Mutating a minibinder against 2-amino-3-carboxymuconate-6-semialdehyde decarboxylase

A tryptophan in a loop of the target enzyme, 2-amino-3-carboxymuconate-6-semialdehyde decarboxylase, marked the place where an 89-residue minibinder rested its N-terminus. All structures and binding effects described here were computed, and none was measured experimentally.

Target sequence: MHNWDGRLTKYWMPWLVGMPSETAQAICSVLMGNILLMFPRLRFCFAHGGGAYPIISGRVAHGYKVRPDLCATDCSTSPRELQRQIWTDSLVHDPVALHLLVNTIGKDKIVLGTDYPFPLGELEVGKVVEDYDSFSETDKNQLLWKSAIDMFGLSEESLCSRTF

Starting binder sequence: PRRLYLIVASSPGFDDDDDDDDEDLRPFRGVAYVSPAGPDAELSPDEADLLRRLERLLARRAERAAPFGERRGRLVFRNGVVVRVDAAR

Co-folded model of the target and the binder:
Amino acid sequence: MHNWDGRLTKYWMPWLVGMPSETAQAICSVLMGNILLMFPRLRFCFAHGGGAYPIISGRVAHGYKVRPDLCATDCSTSPRELQRQIWTDSLVHDPVALHLLVNTIGKDKIVLGTDYPFPLGELEVGKVVEDYDSFSETDKNQLLWKSAIDMFGLSEESLCSRTF
Amino acid sequence: PRRLYLIVASSPGFDDDDDDDDEDLRPFRGVAYVSPAGPDAELSPDEADLLRRLERLLARRAERAAPFGERRGRLVFRNGVVVRVDAAR
């Protein structure tokens, strides 16, 4: 499904609908295209909390199960089993969406994202993470900075020696 | 509290790359960042090739985002850290 065929000219929908849809397509392509198994030493991070993928992940897994002739042509492992091997940012603007994201992707695979300087960005950095009242302080720290250390291959030494 | 975050330069309406002739990268247009699985990862030739190609794509996206803000960033670490990790290297 393409997002840019001219039906998205109103209401800023190229950004509000088109982008999240394209991100979901990219995630599905990576999961069902065998990319994670072919490139096991690469980490792939998707913006905007994975776009539309978290909400459709159950539909994707079901489609893979019932139409393997269409969905399992390139990868013999279900998207459900692989989706915790991808990374996303936290930029979902809604604690309910963050709850879904955490349970789809896993806390250790979510890096803090702001989308600065774009207007759709989070003006108070980390606000959706701080507003999610089900997080312990350990959970908040995981998303606010610890996942990024892992994703970007940082070390304690690297953090101490970096300046702006 | 400590914060370390990705400033993602999404290019709204600029995802129509001039170089979209490269059809085997089209599935990756929604990728925000790609990295080796650790500082000592020994990438296969195919992994290294894909990484370089995706980094080039992401670098173009970062350049097109410049009219909306800062074109390049640096890693900054302090309380409430603002971090820009981009393909500018």

In the starting model, the binder's first strand ran along target Leu112 to Tyr116, and its second paired with target Arg43 to Cys45. Its second helix lay against target Phe39, Arg41, Leu42 and Phe44. Every mutation was in the binder, and each mutant was built on and compared with the running best, initially the starting design.

Ser11→Ala/Asp46→Ala was predicted to be neutral. In a loop, Ala11 reached target Phe118, where serine had made no steady contact, while helix position 46 only grazed target Phe39 with either side chain. Binder Pro12 lost target Trp15, so small gains and losses may have cancelled. Neither mutation was kept.

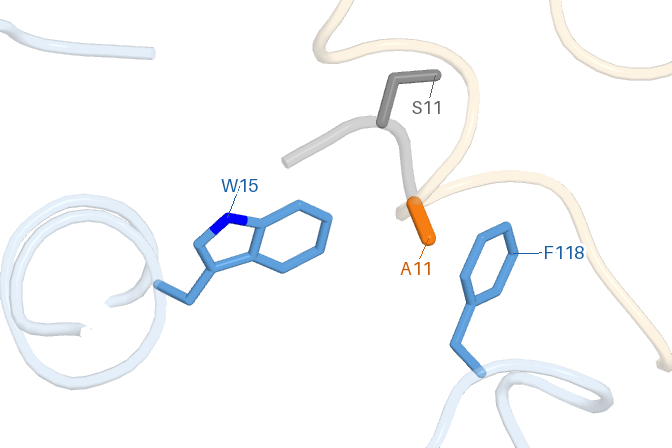
Ser11→Ala near target Trp15 and Phe118, with the old side chain in gray, the new one in orange and target residues in blue. These views use one predicted model apiece and draw its polar contacts as dashes; the discussion ignores those that don't recur across predictions.

Phe68→Tyr was also predicted to be neutral. The loop residue, now carrying a hydroxyl, traded target Phe118 for Pro117, and binder Pro12 lost target Met19. Either ring seemed acceptable here, and Phe68 stayed.

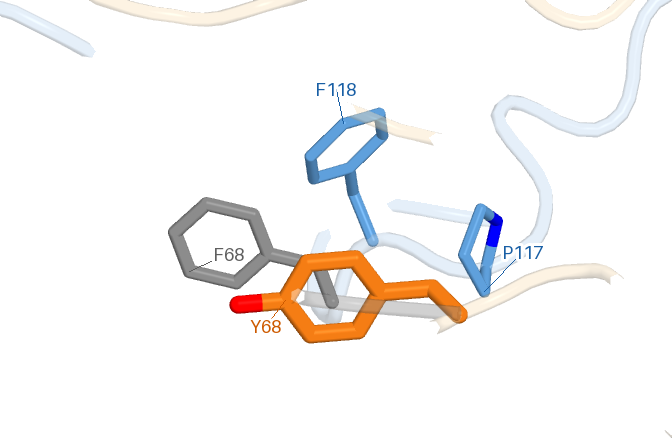
Phe68→Tyr with target Pro117 and Phe118, the old binder laid onto the new pose.

For Leu6→Ile/Ala37→Val, the prediction was neutral. In the first strand, Ile6 retained leucine's backbone hydrogen bonds to target Leu112 and Thr114 and its contact with Phe152, adding Asp89 and Val111. Loop residue Val37 met target Arg41 and Arg43 just as alanine had. The pair was not carried forward.

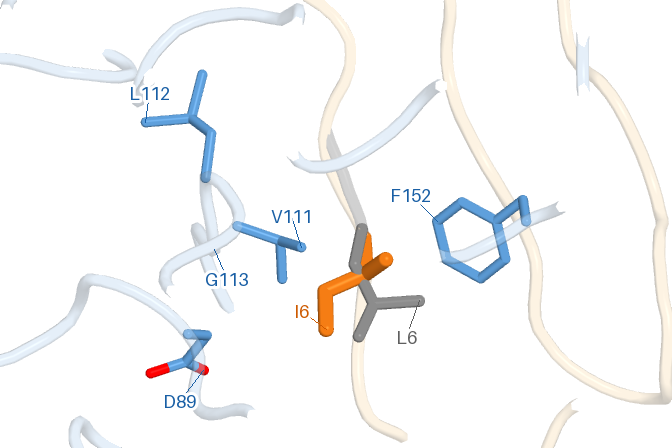
Leu6→Ile among target Asp89, Val111, Leu112 and Phe152.

Arg3→Tyr was predicted to be neutral. Near the N-terminus, a salt bridge to target Glu130 became a hydrogen bond, and the ring settled against target Leu112, Val125 and Leu144 as the binder shifted. The new packing may only have repaid the lost charge pairing. Arg3 remained.

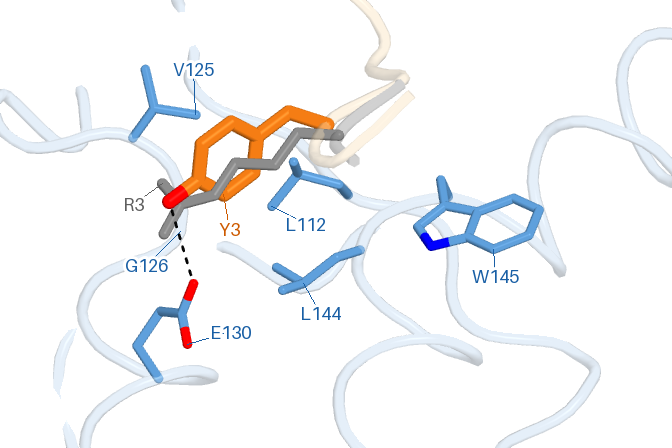
Arg3→Tyr with target Leu112, Val125, Glu130 and Leu144.

The prediction for Ser11→Trp was neutral. Unlike serine, the large ring lay against target Pro117 and Phe118, and binder Phe14 gained target Met19. As with alanine at this position, extra contact brought no evident advantage, and the mutation was dropped.

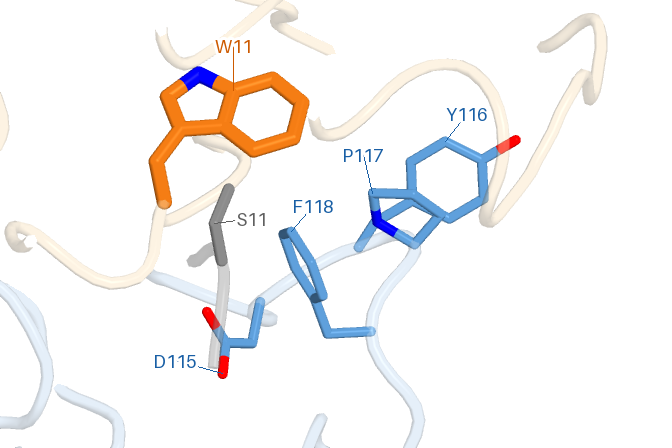
Ser11→Trp beside target Pro117 and Phe118, the old binder laid onto the new pose.

Ser10→Asn/Glu47→Gln was predicted to be strongly deleterious, and the mutant could not be placed reliably on the target. Loop residue Ser10 had touched target Met19. Glu47, in the second helix, had lain against target Phe39 and Leu42 and held Arg41 through a salt bridge and a hydrogen bond to its backbone. Glutamine lacks the charge for that bridge, a plausible cause, although Asn10 could have contributed. Both were discarded.

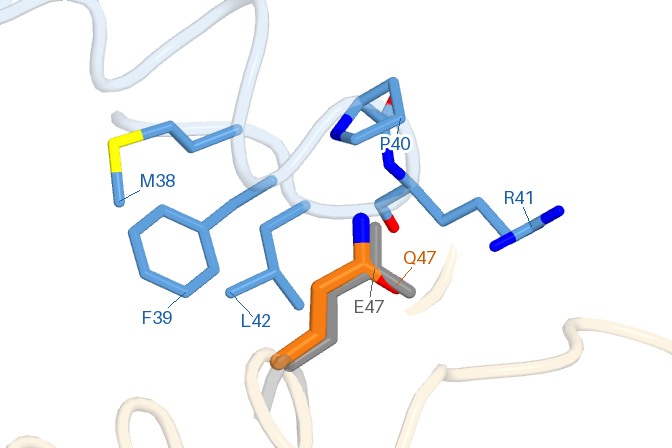
Glu47→Gln near target Phe39, Arg41 and Leu42, the mutant laid onto the earlier pose.

Leu4→Gln was predicted to be neutral. The polar side chain still touched target Trp145, but this loop position lost target Ala148 and its backbone hydrogen bond to Leu144. Gains elsewhere, including binder Leu6 against target Ile149, may have compensated. Leu4 was retained.

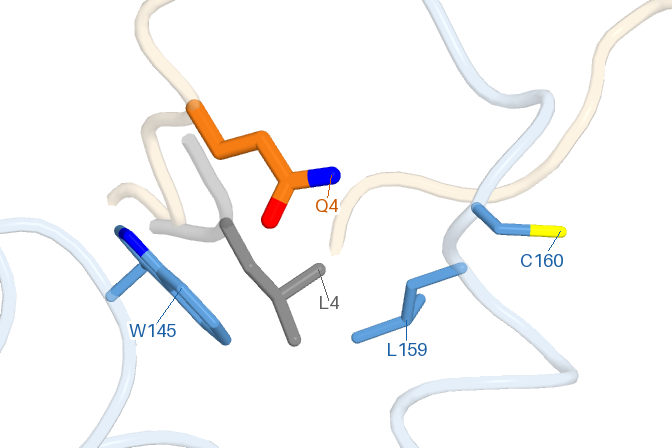
Leu4→Gln beside target Trp145, the old binder laid onto the new pose.

Ile7→Gly came out neutral in the prediction too. Isoleucine had rested against target Tyr116, whereas Gly7 and neighbouring binder Val8 bonded to that residue's backbone. Main-chain pairing apparently stood in for side-chain packing on this strand, and the running best was unchanged.

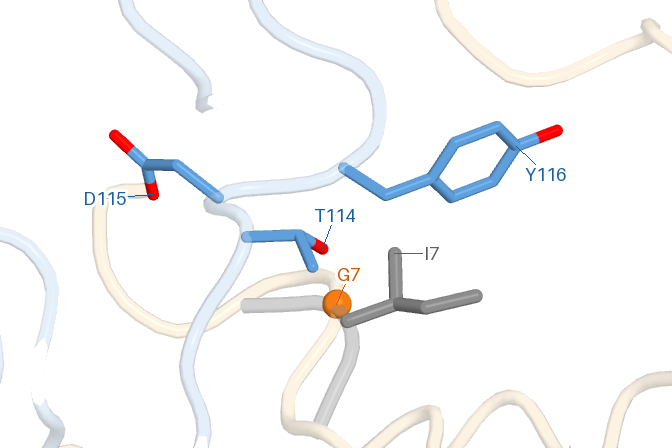
Ile7→Gly alongside target Thr114, Asp115 and Tyr116.

Gly13→Glu/Glu47→Gln was predicted to be strongly deleterious, and no trustworthy binding arrangement emerged. Loop residue Gly13 had made no steady target contact, while Gln47 again removed the charge facing target Arg41. Its presence in both poorly placed mutants made Gln47 the likelier cause, though it was never tested alone. Neither mutation was kept.

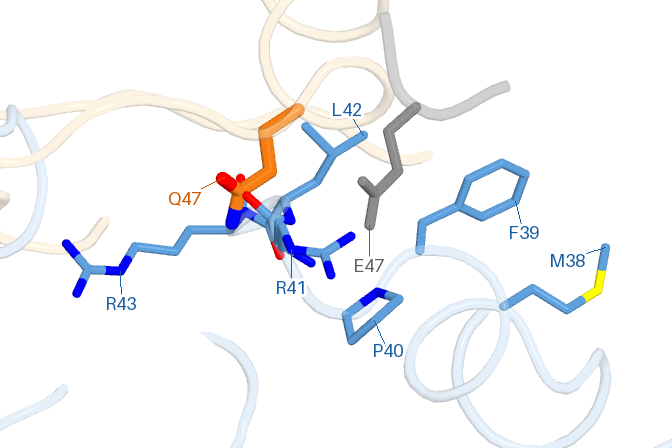
Glu47→Gln with target Phe39, Arg41, Leu42 and Arg43, the mutant laid onto the earlier pose.

Tyr33→Gly/Val83→Ile was predicted to be beneficial. In the second strand, Gly33 preserved the backbone hydrogen bond to target Cys45 but gave up tyrosine's contact with target Phe152. In the fourth strand, Ile83 reached that same phenylalanine, which valine had not steadily touched. Binder Gly30 also gained a backbone bond to target Ala47, and binder Leu54 met target Phe44. Removing the ring may have let the binder sit closer while isoleucine covered Phe152, but the two effects were not separated. This mutant became the running best.

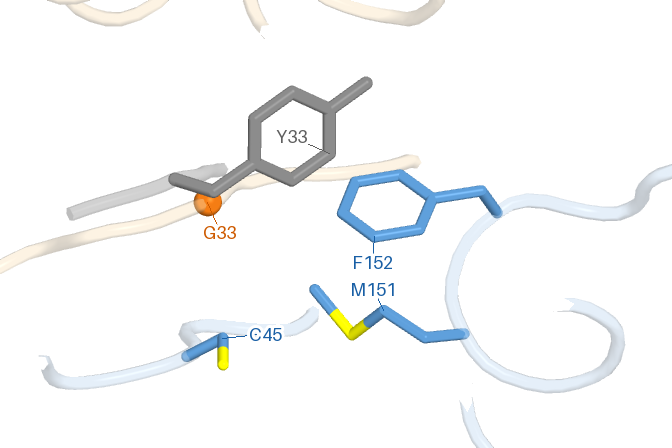
Tyr33→Gly near target Cys45, Met151 and Phe152.

Leu6→Ile, alone on this new background, was predicted to be beneficial. Leucine had touched target Val111 and Phe152 and bonded to the backbone of Leu112 and Thr114. In a shifted pose, Ile6 took over binder Leu4's backbone bond to target Leu144 and nestled among target Trp145, Ala148, Ile149, Leu154 and Leu159. Binder Tyr5 gained a hydrogen bond to target Glu130. The strand appeared to have slid along the target, giving the branched side chain a broad hydrophobic seat. The same mutation had not done this alongside Val37 on the starting design, so its value seemed to depend on context. Ile6 joined Gly33 and Ile83 in the running best.

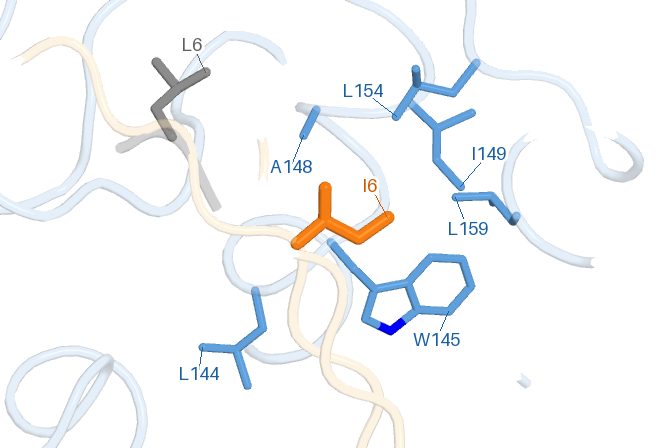
Leu6→Ile among target Leu144, Trp145, Ala148, Ile149, Leu154 and Leu159, the old binder laid onto the new pose.

Leu51→Trp was predicted to be strongly deleterious. Both side chains touched target Leu42 from the second helix, but the mutant changed pose, losing the hydrogen bonds from binder Tyr5 to target Glu130 and from binder Ile6 to target Leu144. The bulky ring may have been accommodated at the expense of the first strand. Leu51 stayed.

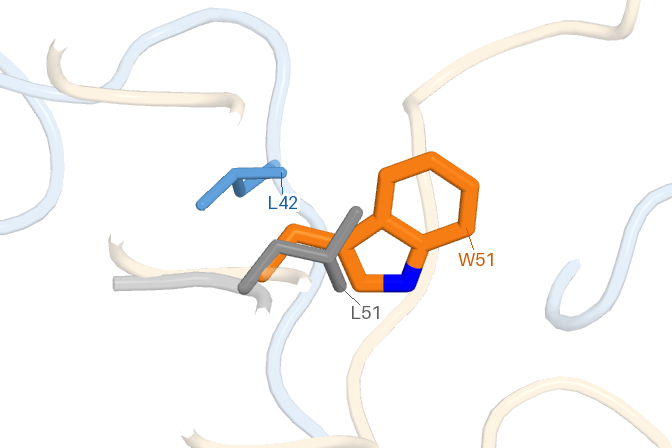
Leu51→Trp beside target Leu42.

The prediction for Leu50→Phe was deleterious. On the same helix, leucine had touched target Phe39, Leu42 and Phe44, whereas phenylalanine missed Leu42, and binder Phe28 lost target Phe44. A rigid ring probably fitted this aromatic patch less well than leucine, which was kept.

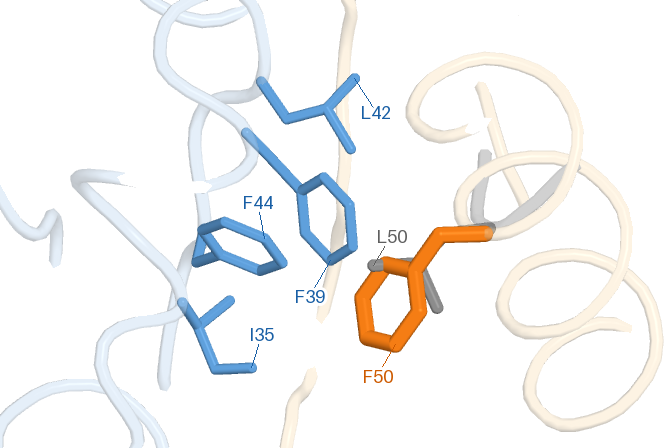
Leu50→Phe with target Ile35, Phe39, Leu42 and Phe44.

Ser10→Thr/Gly30→Asp was predicted to be strongly deleterious. Ser10 had only brushed target Ala47, while Thr10 touched target Glu22 and hydrogen-bonded to Thr23 and the Met19 backbone. Asp30, also in a loop, lost glycine's faint contacts with target Ala26, Phe46 and Ala47. The binder moved, and its Ile6 and Val85 both left target Leu159. The new polar bonds apparently did not offset these losses, though neither mutation could be singled out. Both were dropped.

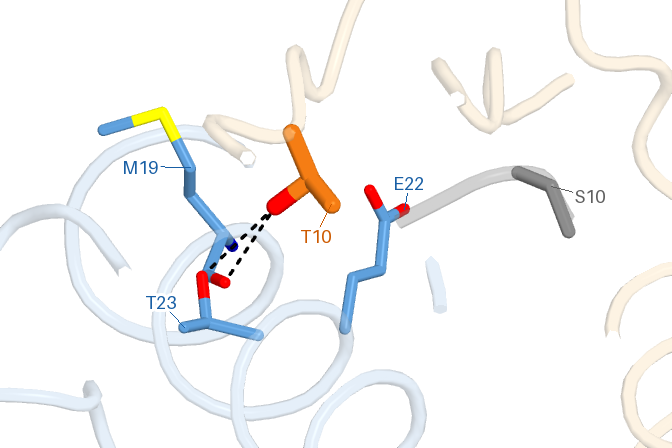
Ser10→Thr near target Met19, Glu22 and Thr23, the old binder laid onto the new pose.

Ile6→Leu/Gly13→Ala was predicted to be deleterious. Leu6 left the hydrophobic patch around target Ile149 and returned to Val111, Leu112, Thr114 and Phe152, and binder Tyr5 lost target Glu130. Position 13 merely swapped glancing contacts with target Met1, Met19 and Phe118 for one with Glu22. The return to the earlier strand alignment supported the role of Ile6, although Ala13 may have mattered too. The running best stood.

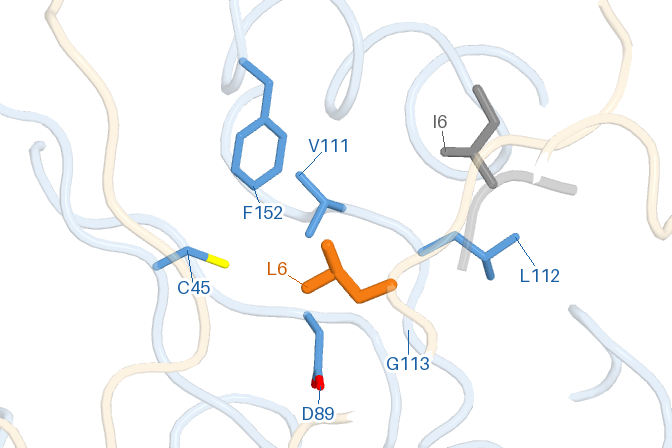
Ile6→Leu with target Val111, Leu112 and Phe152, the old binder laid onto the new pose.

For Arg29→Gly/Gly33→Ala, the predicted effect was deleterious. Position 29, in the first helix, made no steady target contact before or after. Ala33 kept the backbone bond to target Cys45 and added contact with Phe152, while binder Leu51 and Val85 lost target Leu42 and Phe164, respectively. The methyl group may have crowded the interface, or glycine may have loosened the helix. The pair was not retained.

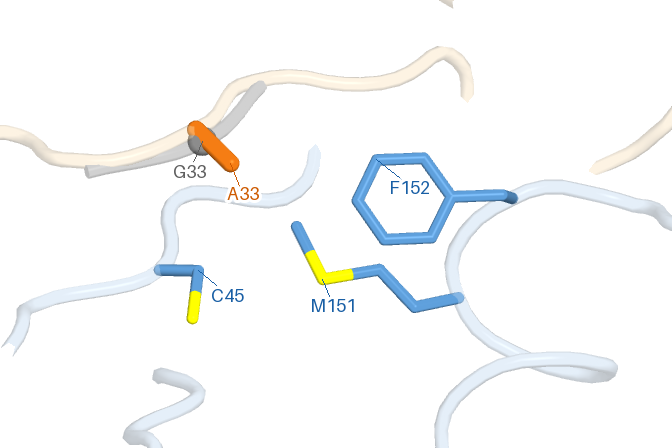
Gly33→Ala near target Cys45, Met151 and Phe152.

Phe14→Met/Arg74→Ala was predicted to be strongly deleterious. Loop residue Phe14 had rested on target Pro117 and Phe118, and methionine found no steady partner. In the third strand, both Arg74 and Ala74 only skimmed the target around Ser161. The pose changed, and binder Tyr5 and Ile6 lost their hydrogen bonds to target Glu130 and Leu144. Loss of the aromatic contact was a plausible cause, but Arg74 could also have supported the fold. Neither mutation was adopted.

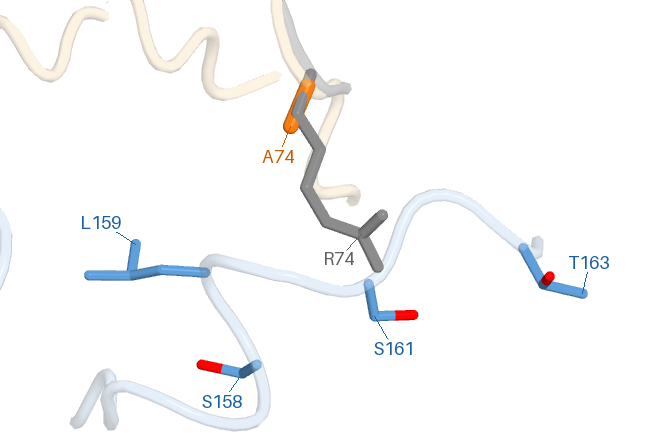
Arg74→Ala near target Ser158, Leu159, Ser161 and Thr163.

The best design overall carried Leu6→Ile/Tyr33→Gly/Val83→Ile. Together these were predicted to be strongly beneficial relative to the start, and the interface was modelled with confidence.

Final binder sequence: PRRLYIIVASSPGFDDDDDDDDEDLRPFRGVAGVSPAGPDAELSPDEADLLRRLERLLARRAERAAPFGERRGRLVFRNGVVIRVDAAR

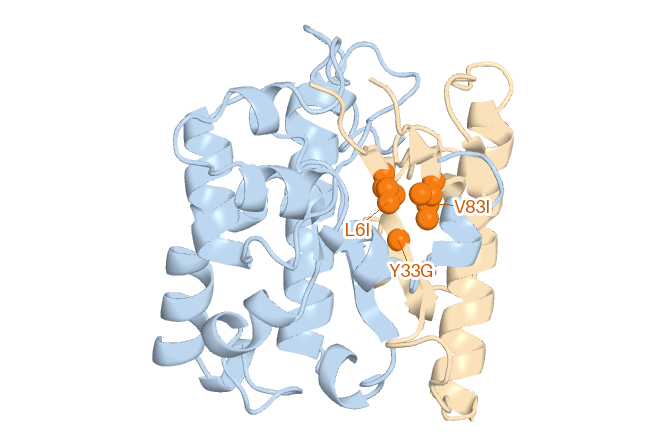
The final complex, with the target in pale blue, the binder in pale orange and side chains that differ from the start as orange spheres.

The predictions favored a binder that paired its backbone with the target and covered the neighbouring hydrophobic patches. In the first strand, that meant isoleucine at position 6 against target Trp145, Ala148, Ile149, Leu154 and Leu159, with Val8 bonded to target Leu112 and with Arg3 and Tyr5 offering polar partners to target Glu130. Binder residues 32 to 37 paired with target Arg41 to Cys45, and glycine at 33 was favored in combination with isoleucine at 83, which covered target Phe152.

On the second helix, the predictions favored leucines at 50 and 51 against the target's Phe39, Leu42 and Phe44 patch. They also pointed to keeping glutamate at 47 beside target Arg41, although the final model showed the hydrogen bond without the salt bridge. An aromatic residue at 14 appeared to suit target Pro117 and Phe118. The clearest changes to avoid were phenylalanine at 50 and tryptophan at 51, followed by glutamine at 47, for which the evidence came only from paired mutations. Extra contact at position 11 brought no predicted gain, and mutants that dislodged Ile6 from its patch consistently fared worse.